# Fitting a nanobody to the helical face of a bacterial endonuclease

The site on this bacterial endonuclease poses a problem of mixed chemistry. Aromatic and aliphatic side chains lie among acidic and basic ones, on a mostly helical surface bordered by strands. A nanobody (VHH) has to cover the nonpolar patches without stranding the charges beside them. Every structure and binding outcome here is computed, and none is measured.

Target sequence: MYFVYILRSRKDNNVYIGITSDIERRLKQHNSGKNLSTKYRTPFDLIYSEKTENRVDARNREKYFKSGVGREWIRDNMRP

Starting nanobody: QVQLQESGGGVVGPGGSLRLACAFSGRDFSNFDMAWFRQTPGEERDFVAAISSKSGKTSYGDFVEGRFTITRDNAKNTVNLQMNFLKPEDTADYYCAAFSSRYIGTSTIYWGQGTQVTVSS

Backbone model:
Amino acid sequence: MYFVYILRSRKDNNVYIGITSDIERRLKQHNSGKNLSTKYRTPFDLIYSEKTENRVDARNREKYFKSGVGREWIRDNMRP
Amino acid sequence: QVQLQESGGGVVGPGGSLRLACAFSGRDFSNFDMAWFRQTPGEERDFVAAISSKSGKTSYGDFVEGRFTITRDNAKNTVNLQMNFLKPEDTADYYCAAFSSRYIGTSTIYWGQGTQVTVSS
């Protein structure tokens, strides 16, 4: 039902972490340039997603991924 | 099956200290990144601290400001949160969480039942 997803910007090679109920729609929104927080970092590739049981779990997983420990996990488990 | 049990919460005056403990029951504790979150009624949980299973790296929420220290003991399957210089705004339910470090695709966060910390004048 809900997902935590990770994008990598082709422009700056840094990641963006978010949650959504619809990954396909959300990725299109980011790459269309309509999202102010990512407008100048497009295009993005989806490099990771995982399903969570609900939005609350997705939100807390997102908070973990944004921590230094979570970012270490991303670096160690995601392809460059 | 993973189960987490927090302890060590209580009532303390401003500037005081408390040490929270989280007992992990289950296989493969060394494959879990462990974390503490806190929650006040009606709010989302806030990230407090995490400790990596692989490297032992630690991370803290900005509001911690060097006052808390997370540690883990893989021999005892425990995680601790040393809390110093406590402030009234630190009053919350504190939850231990376990995140599998090797799982990709679908995830479950394992949560304890929480332990209450109250900082009052």

Numbering runs sequentially along each chain and follows no antibody scheme. Mutations are always in the binder. Each mutant is made from the best design so far, the reference, and compared with it.

At the start, the binder's framework lies against target R59, N60, K63 and S67. CDR1 meets target Y64 and V69, CDR2 covers G68, V69 and E72, and CDR3 reaches from N60 and R61 to W73 and the strand residues Y48, E50 and K51.

## The loops around target Y64 and W73

The mutant carrying K54R, F99I and S101A is predicted to bind better and becomes the reference. In CDR2, K54 only grazes target D76, whereas arginine packs against it and forms a salt bridge. In CDR3, I99 keeps the phenylalanine's contact with target Y64 but gives up R61. A101 retains the backbone hydrogen bond to target W73 and adds one to N77, and the backbones of binder S100 and Y103 also bond to W73 and N77, respectively. Charge pairing and a better-seated loop could both contribute.

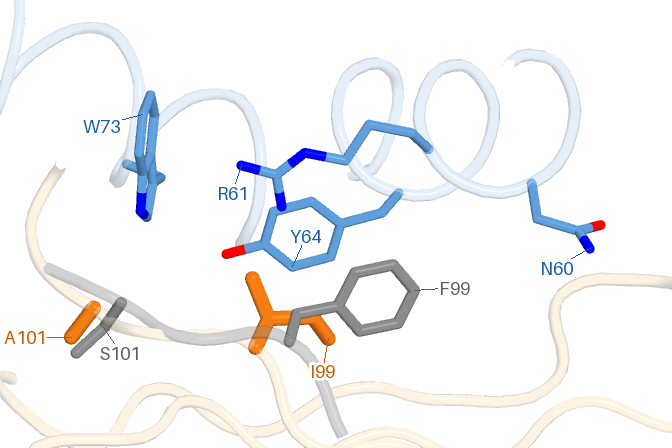
F99I and S101A near target N60, R61, Y64 and W73, with old side chains in gray, new ones in orange and target residues in blue. Throughout, dashed lines are the polar contacts of just the one model drawn; a bond that most other predictions lack is treated as absent in the text.

With D33G alone, predicted affinity falls sharply, and no reliable complex emerges. This CDR1 aspartate hydrogen-bonds to target Y64 and rests against V69. Glycine has no side chain to do either, which suggests that D33 is an anchor.

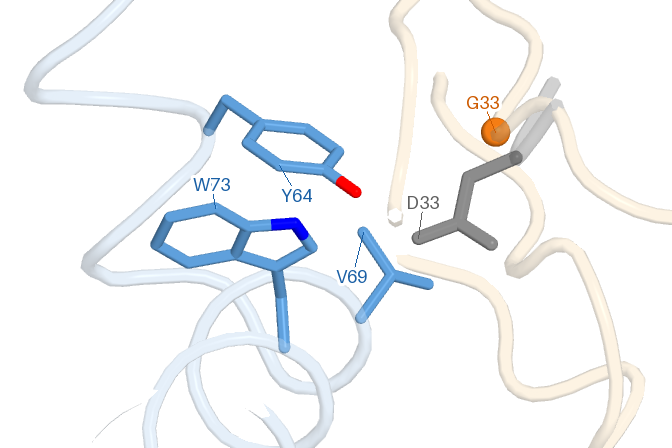
D33G beside target Y64, V69 and W73.

I99L, A101F and Y103V together are predicted to bind worse. L99 still touches target Y64. F101 packs against target R61, Y64, F65 and W73, but the alanine's backbone bonds to W73 and N77 disappear. Y103 had covered target Y48 and W73, while valine finds no lasting partner. The added aromatic packing apparently does not make up for what the loop loses.

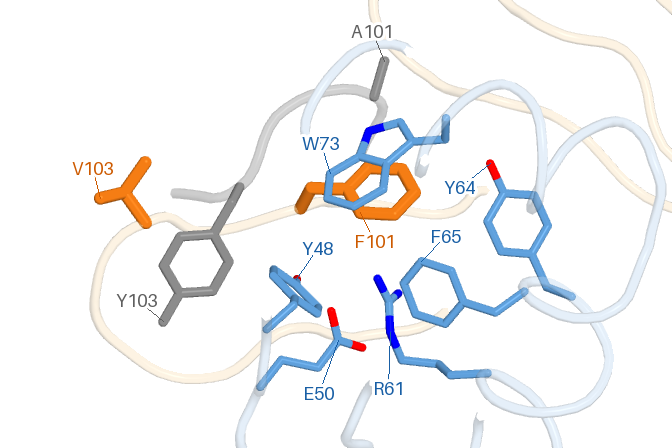
A101F and Y103V among target Y48, E50, R61, Y64, F65 and W73, with the old binder laid onto the new pose.

## CDR2 against the helix bearing target E72

Predicted affinity drops steeply with S52F, K57P and R102T, and the model cannot place the binder with confidence. In the reference, S52 hydrogen-bonds to target E72, K57 lies on G68, and R102 in CDR3 hardly reaches the target. Phenylalanine cannot replace the serine's hydroxyl, and proline may distort CDR2, though either explanation is an inference.

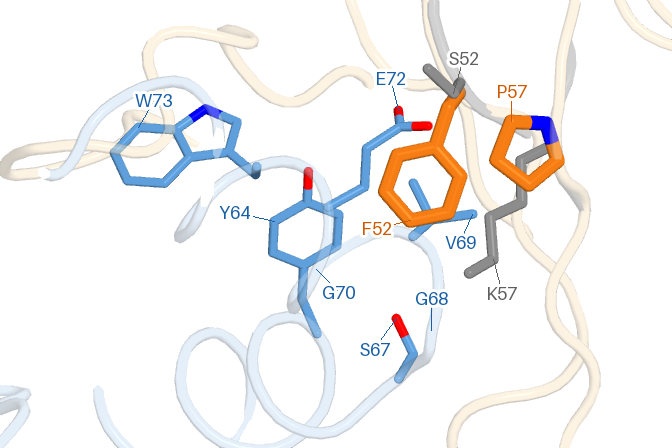
S52F and K57P near target S67, G68, V69, E72 and W73, with the mutant laid onto the earlier design's pose.

The combination A50L, S55M and Y103V is predicted to bind far worse, again without a dependable pose. Leucine may crowd target V69, where A50 packs. Methionine removes the hydroxyl that S55 offers target E72, and valine removes the ring lying on target Y48 and W73. These effects cannot be separated.

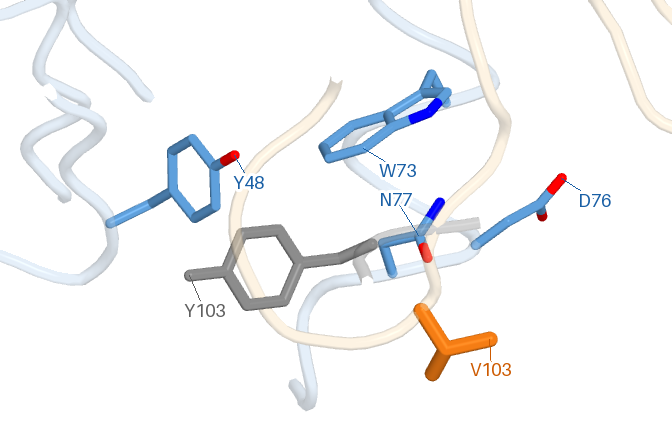
Y103V near target Y48, W73, D76 and N77, with the mutant laid onto the earlier design's pose.

## CDR3 and the strand edge

S107R on its own makes predicted affinity fall a long way. The serine sits against target E50 and hydrogen-bonds to R61. Arginine instead forms a salt bridge with target E53, while binder T108 takes up contact with E50. The long side chain probably cannot occupy the serine's niche, and the new ion pair does not compensate.

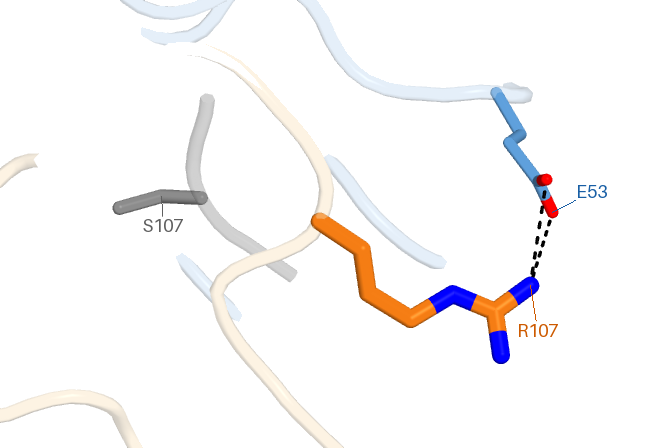
S107R and target E53, with the old binder laid onto the new pose.

S100P is predicted to bind better, and the proline is carried forward. Both residues make a backbone hydrogen bond to target W73, so the local contacts do not explain the gain. Proline may hold CDR3 nearer its bound shape. Farther off, framework D46 gains a salt bridge with target K63.

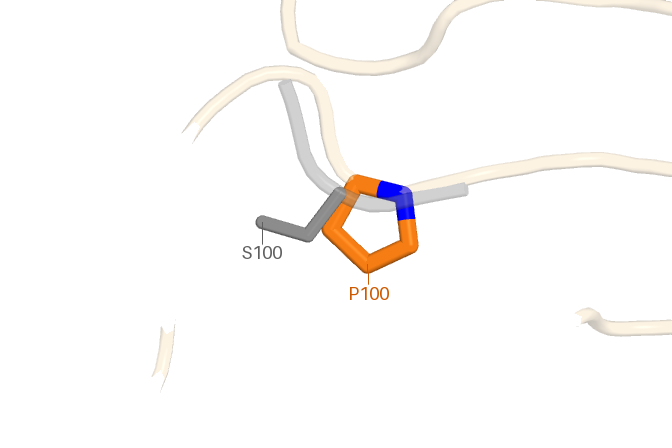
S100P, with no target residue close enough to be drawn.

T108G leaves predicted affinity essentially unchanged, so the reference stands. Threonine only brushes target R61, and glycine brushes E50 and R61. This side chain seems to contribute little.

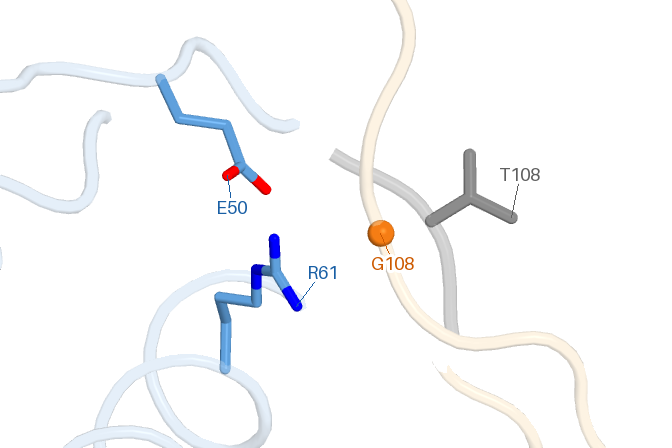
T108G next to target E50 and R61.

## The aromatic patch and its charged rim

A mutant with S55T, I99G and Y103K is predicted to bind much worse and has no trustworthy pose. Threonine keeps a hydroxyl that could serve target E72, but glycine strips away the side chain covering target Y64. Lysine brings a charge to where Y103 meets the rings of target Y48 and W73. Lost nonpolar packing is a plausible cause.

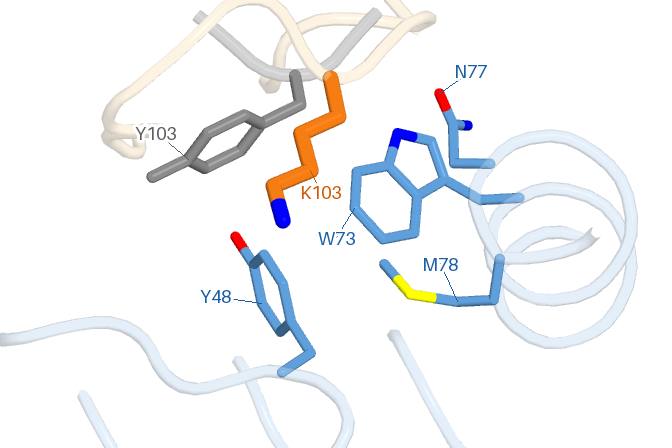
Y103K near target Y48, W73, N77 and M78.

For S52K, K57H and Y103I, predicted affinity falls. K52 trades the serine's hydrogen bond to target E72 for packing on V69 and E72 and a salt bridge with D76, while binder R54 loses its own bridge to D76. H57 moves from the lysine's contact with target G68 to a hydrogen bond with E72. I103 preserves the tyrosine's contacts. The new lysine may simply compete with R54 for the same acid.

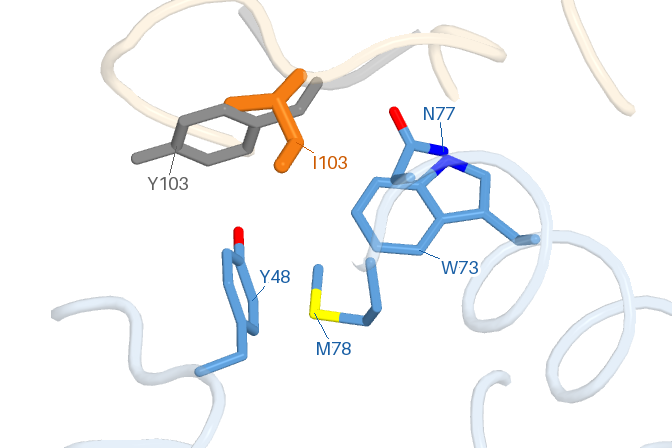
Y103I against target Y48, W73, N77 and M78.

R54P, I99V and I109R are predicted to bind far worse, with no convincing complex. Proline cannot form the arginine's salt bridge to target D76, and valine offers Y64 less surface. In CDR3, I109 packs on target N60 and R61, so arginine there would risk repulsion from R61.

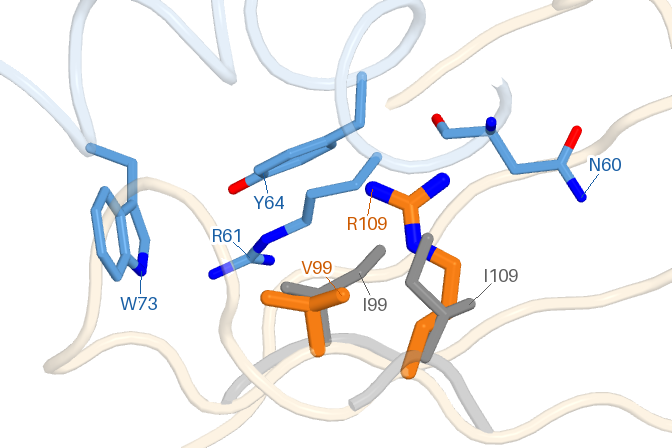
I109R and I99V near target N60, R61, Y64 and W73, with the mutant laid onto the earlier design's pose.

With K57R, Y103P and T108G, predicted affinity rises, and this mutant becomes the reference. R57 exchanges the lysine's contact with target G68 for a salt bridge to E72, despite lying near target R75. P103 loses the tyrosine's backbone bond to target N77 but packs on Y48, W73 and N77, so nonpolar contact there needs no aromatic ring. G108 makes a backbone bond to target E50, and binder S107 leaves E50 to pair its backbone with target K51. T108G alone was neutral, which points to the other mutations or to the combination.

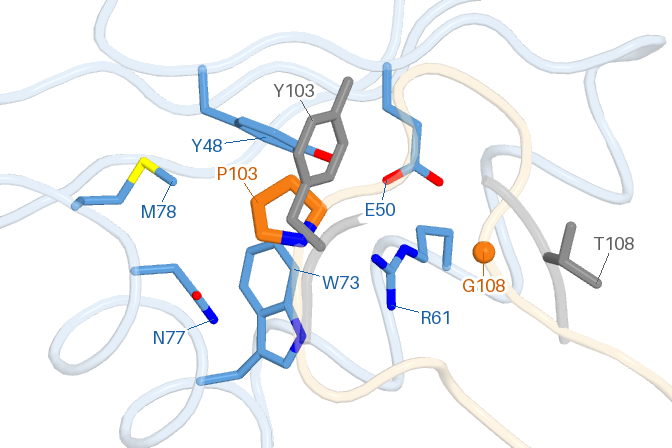
Y103P and T108G among target Y48, E50, R61, W73, N77 and M78.

## Around target Y64, G68 and V69

S59D, I99W and S107Y send predicted affinity sharply down. In CDR2, S59 hydrogen-bonds to the backbone of target G68 and V69, whereas aspartate keeps the G68 bond and loses V69. W99 adds contact with target R61. Y107 loses the backbone pairing with target K51 and settles nowhere, and binder R54 lets go of target E72. Several close fits seem to be disturbed at once.

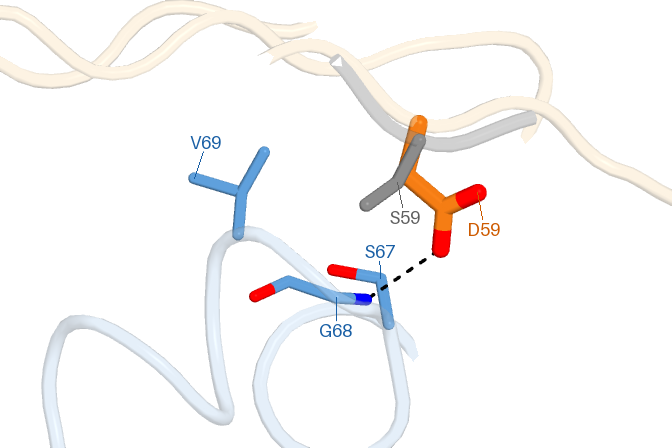
S59D beside target S67, G68 and V69.

I99F, which restores the starting residue, is predicted to bind worse. The ring touches target R61 as well as Y64, but binder R57 loses its salt bridge to target E72. The larger residue may shift how the binder sits. This isolated comparison favors isoleucine, at least in this background.

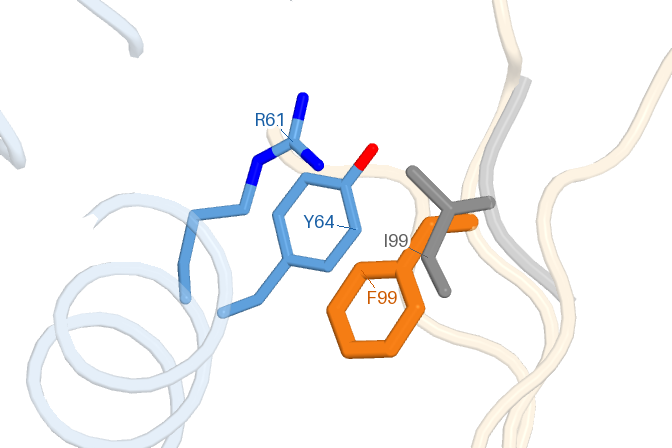
I99F against target R61 and Y64.

Under D33K, predicted affinity falls drastically and the pose becomes uncertain. Lysine reverses the charge and puts a long hydrogen-bond donor where a short acceptor meets target Y64. Together with the glycine result, this suggests that the site depends on the aspartate's particular fit.

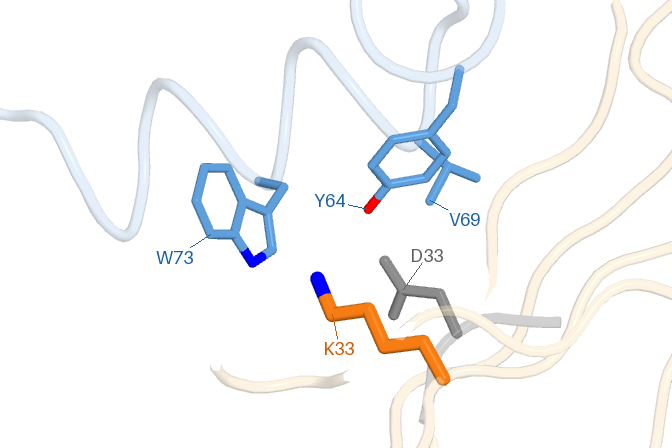
D33K beside target Y64, V69 and W73.

The mutant combining S59I, A101L and S107R is predicted to bind far worse, and no credible pose is found. Isoleucine lacks the hydroxyl that bonds to the backbone of target G68 and V69, and leucine adds bulk where the A101 backbone meets W73 and N77. S107R, already costly alone, may be enough to explain the loss.

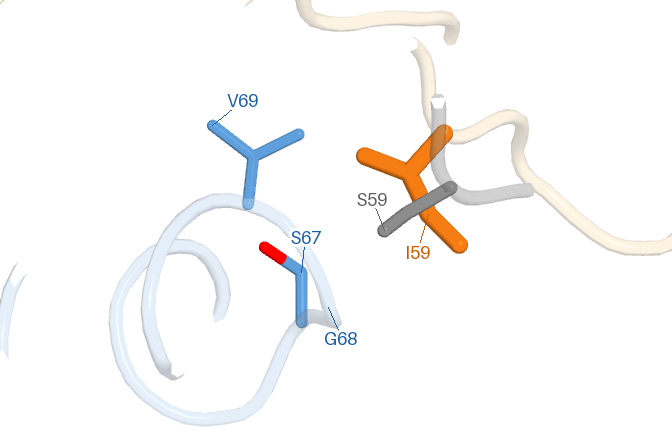
S59I near target S67, G68 and V69.

## The assembled interface

The best design carries K54R, K57R, F99I, S100P, S101A, Y103P and T108G. It is predicted to bind far better than the starting nanobody, with a confidently modelled interface.

Final sequence: QVQLQESGGGVVGPGGSLRLACAFSGRDFSNFDMAWFRQTPGEERDFVAAISSRSGRTSYGDFVEGRFTITRDNAKNTVNLQMNFLKPEDTADYYCAAIPARPIGTSGIYWGQGTQVTVSS

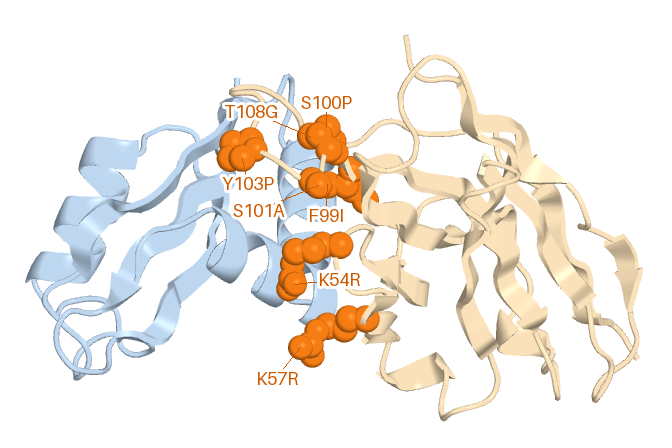
The whole final complex, with the target in pale blue, the binder in pale orange and side chains that differ from the start as orange spheres.

The predictions favor aspartate at binder position 33 and isoleucine at 99 against target Y64. Target E72 and D76 are best served by arginines at 54 and 57, with serine hydroxyls at 52 and 55. Small A50 and S59 suit the close approach to target G68 and V69, although these CDR2 preferences all come from grouped mutations.

In CDR3, the favored residues are compact: P100 and A101 present backbone to target W73 and N77, P103 packs on Y48 and W73, and S107 and G108 lie along the strand. Binder I109 and framework F37 and W111 cover target N60, while framework E44, never varied, pairs with target R59 and K63.

The predictions argue against replacing D33, enlarging position 107 or putting an aromatic ring at 99. Extra packing or a new salt bridge does not ensure higher predicted affinity when it displaces contacts already in place.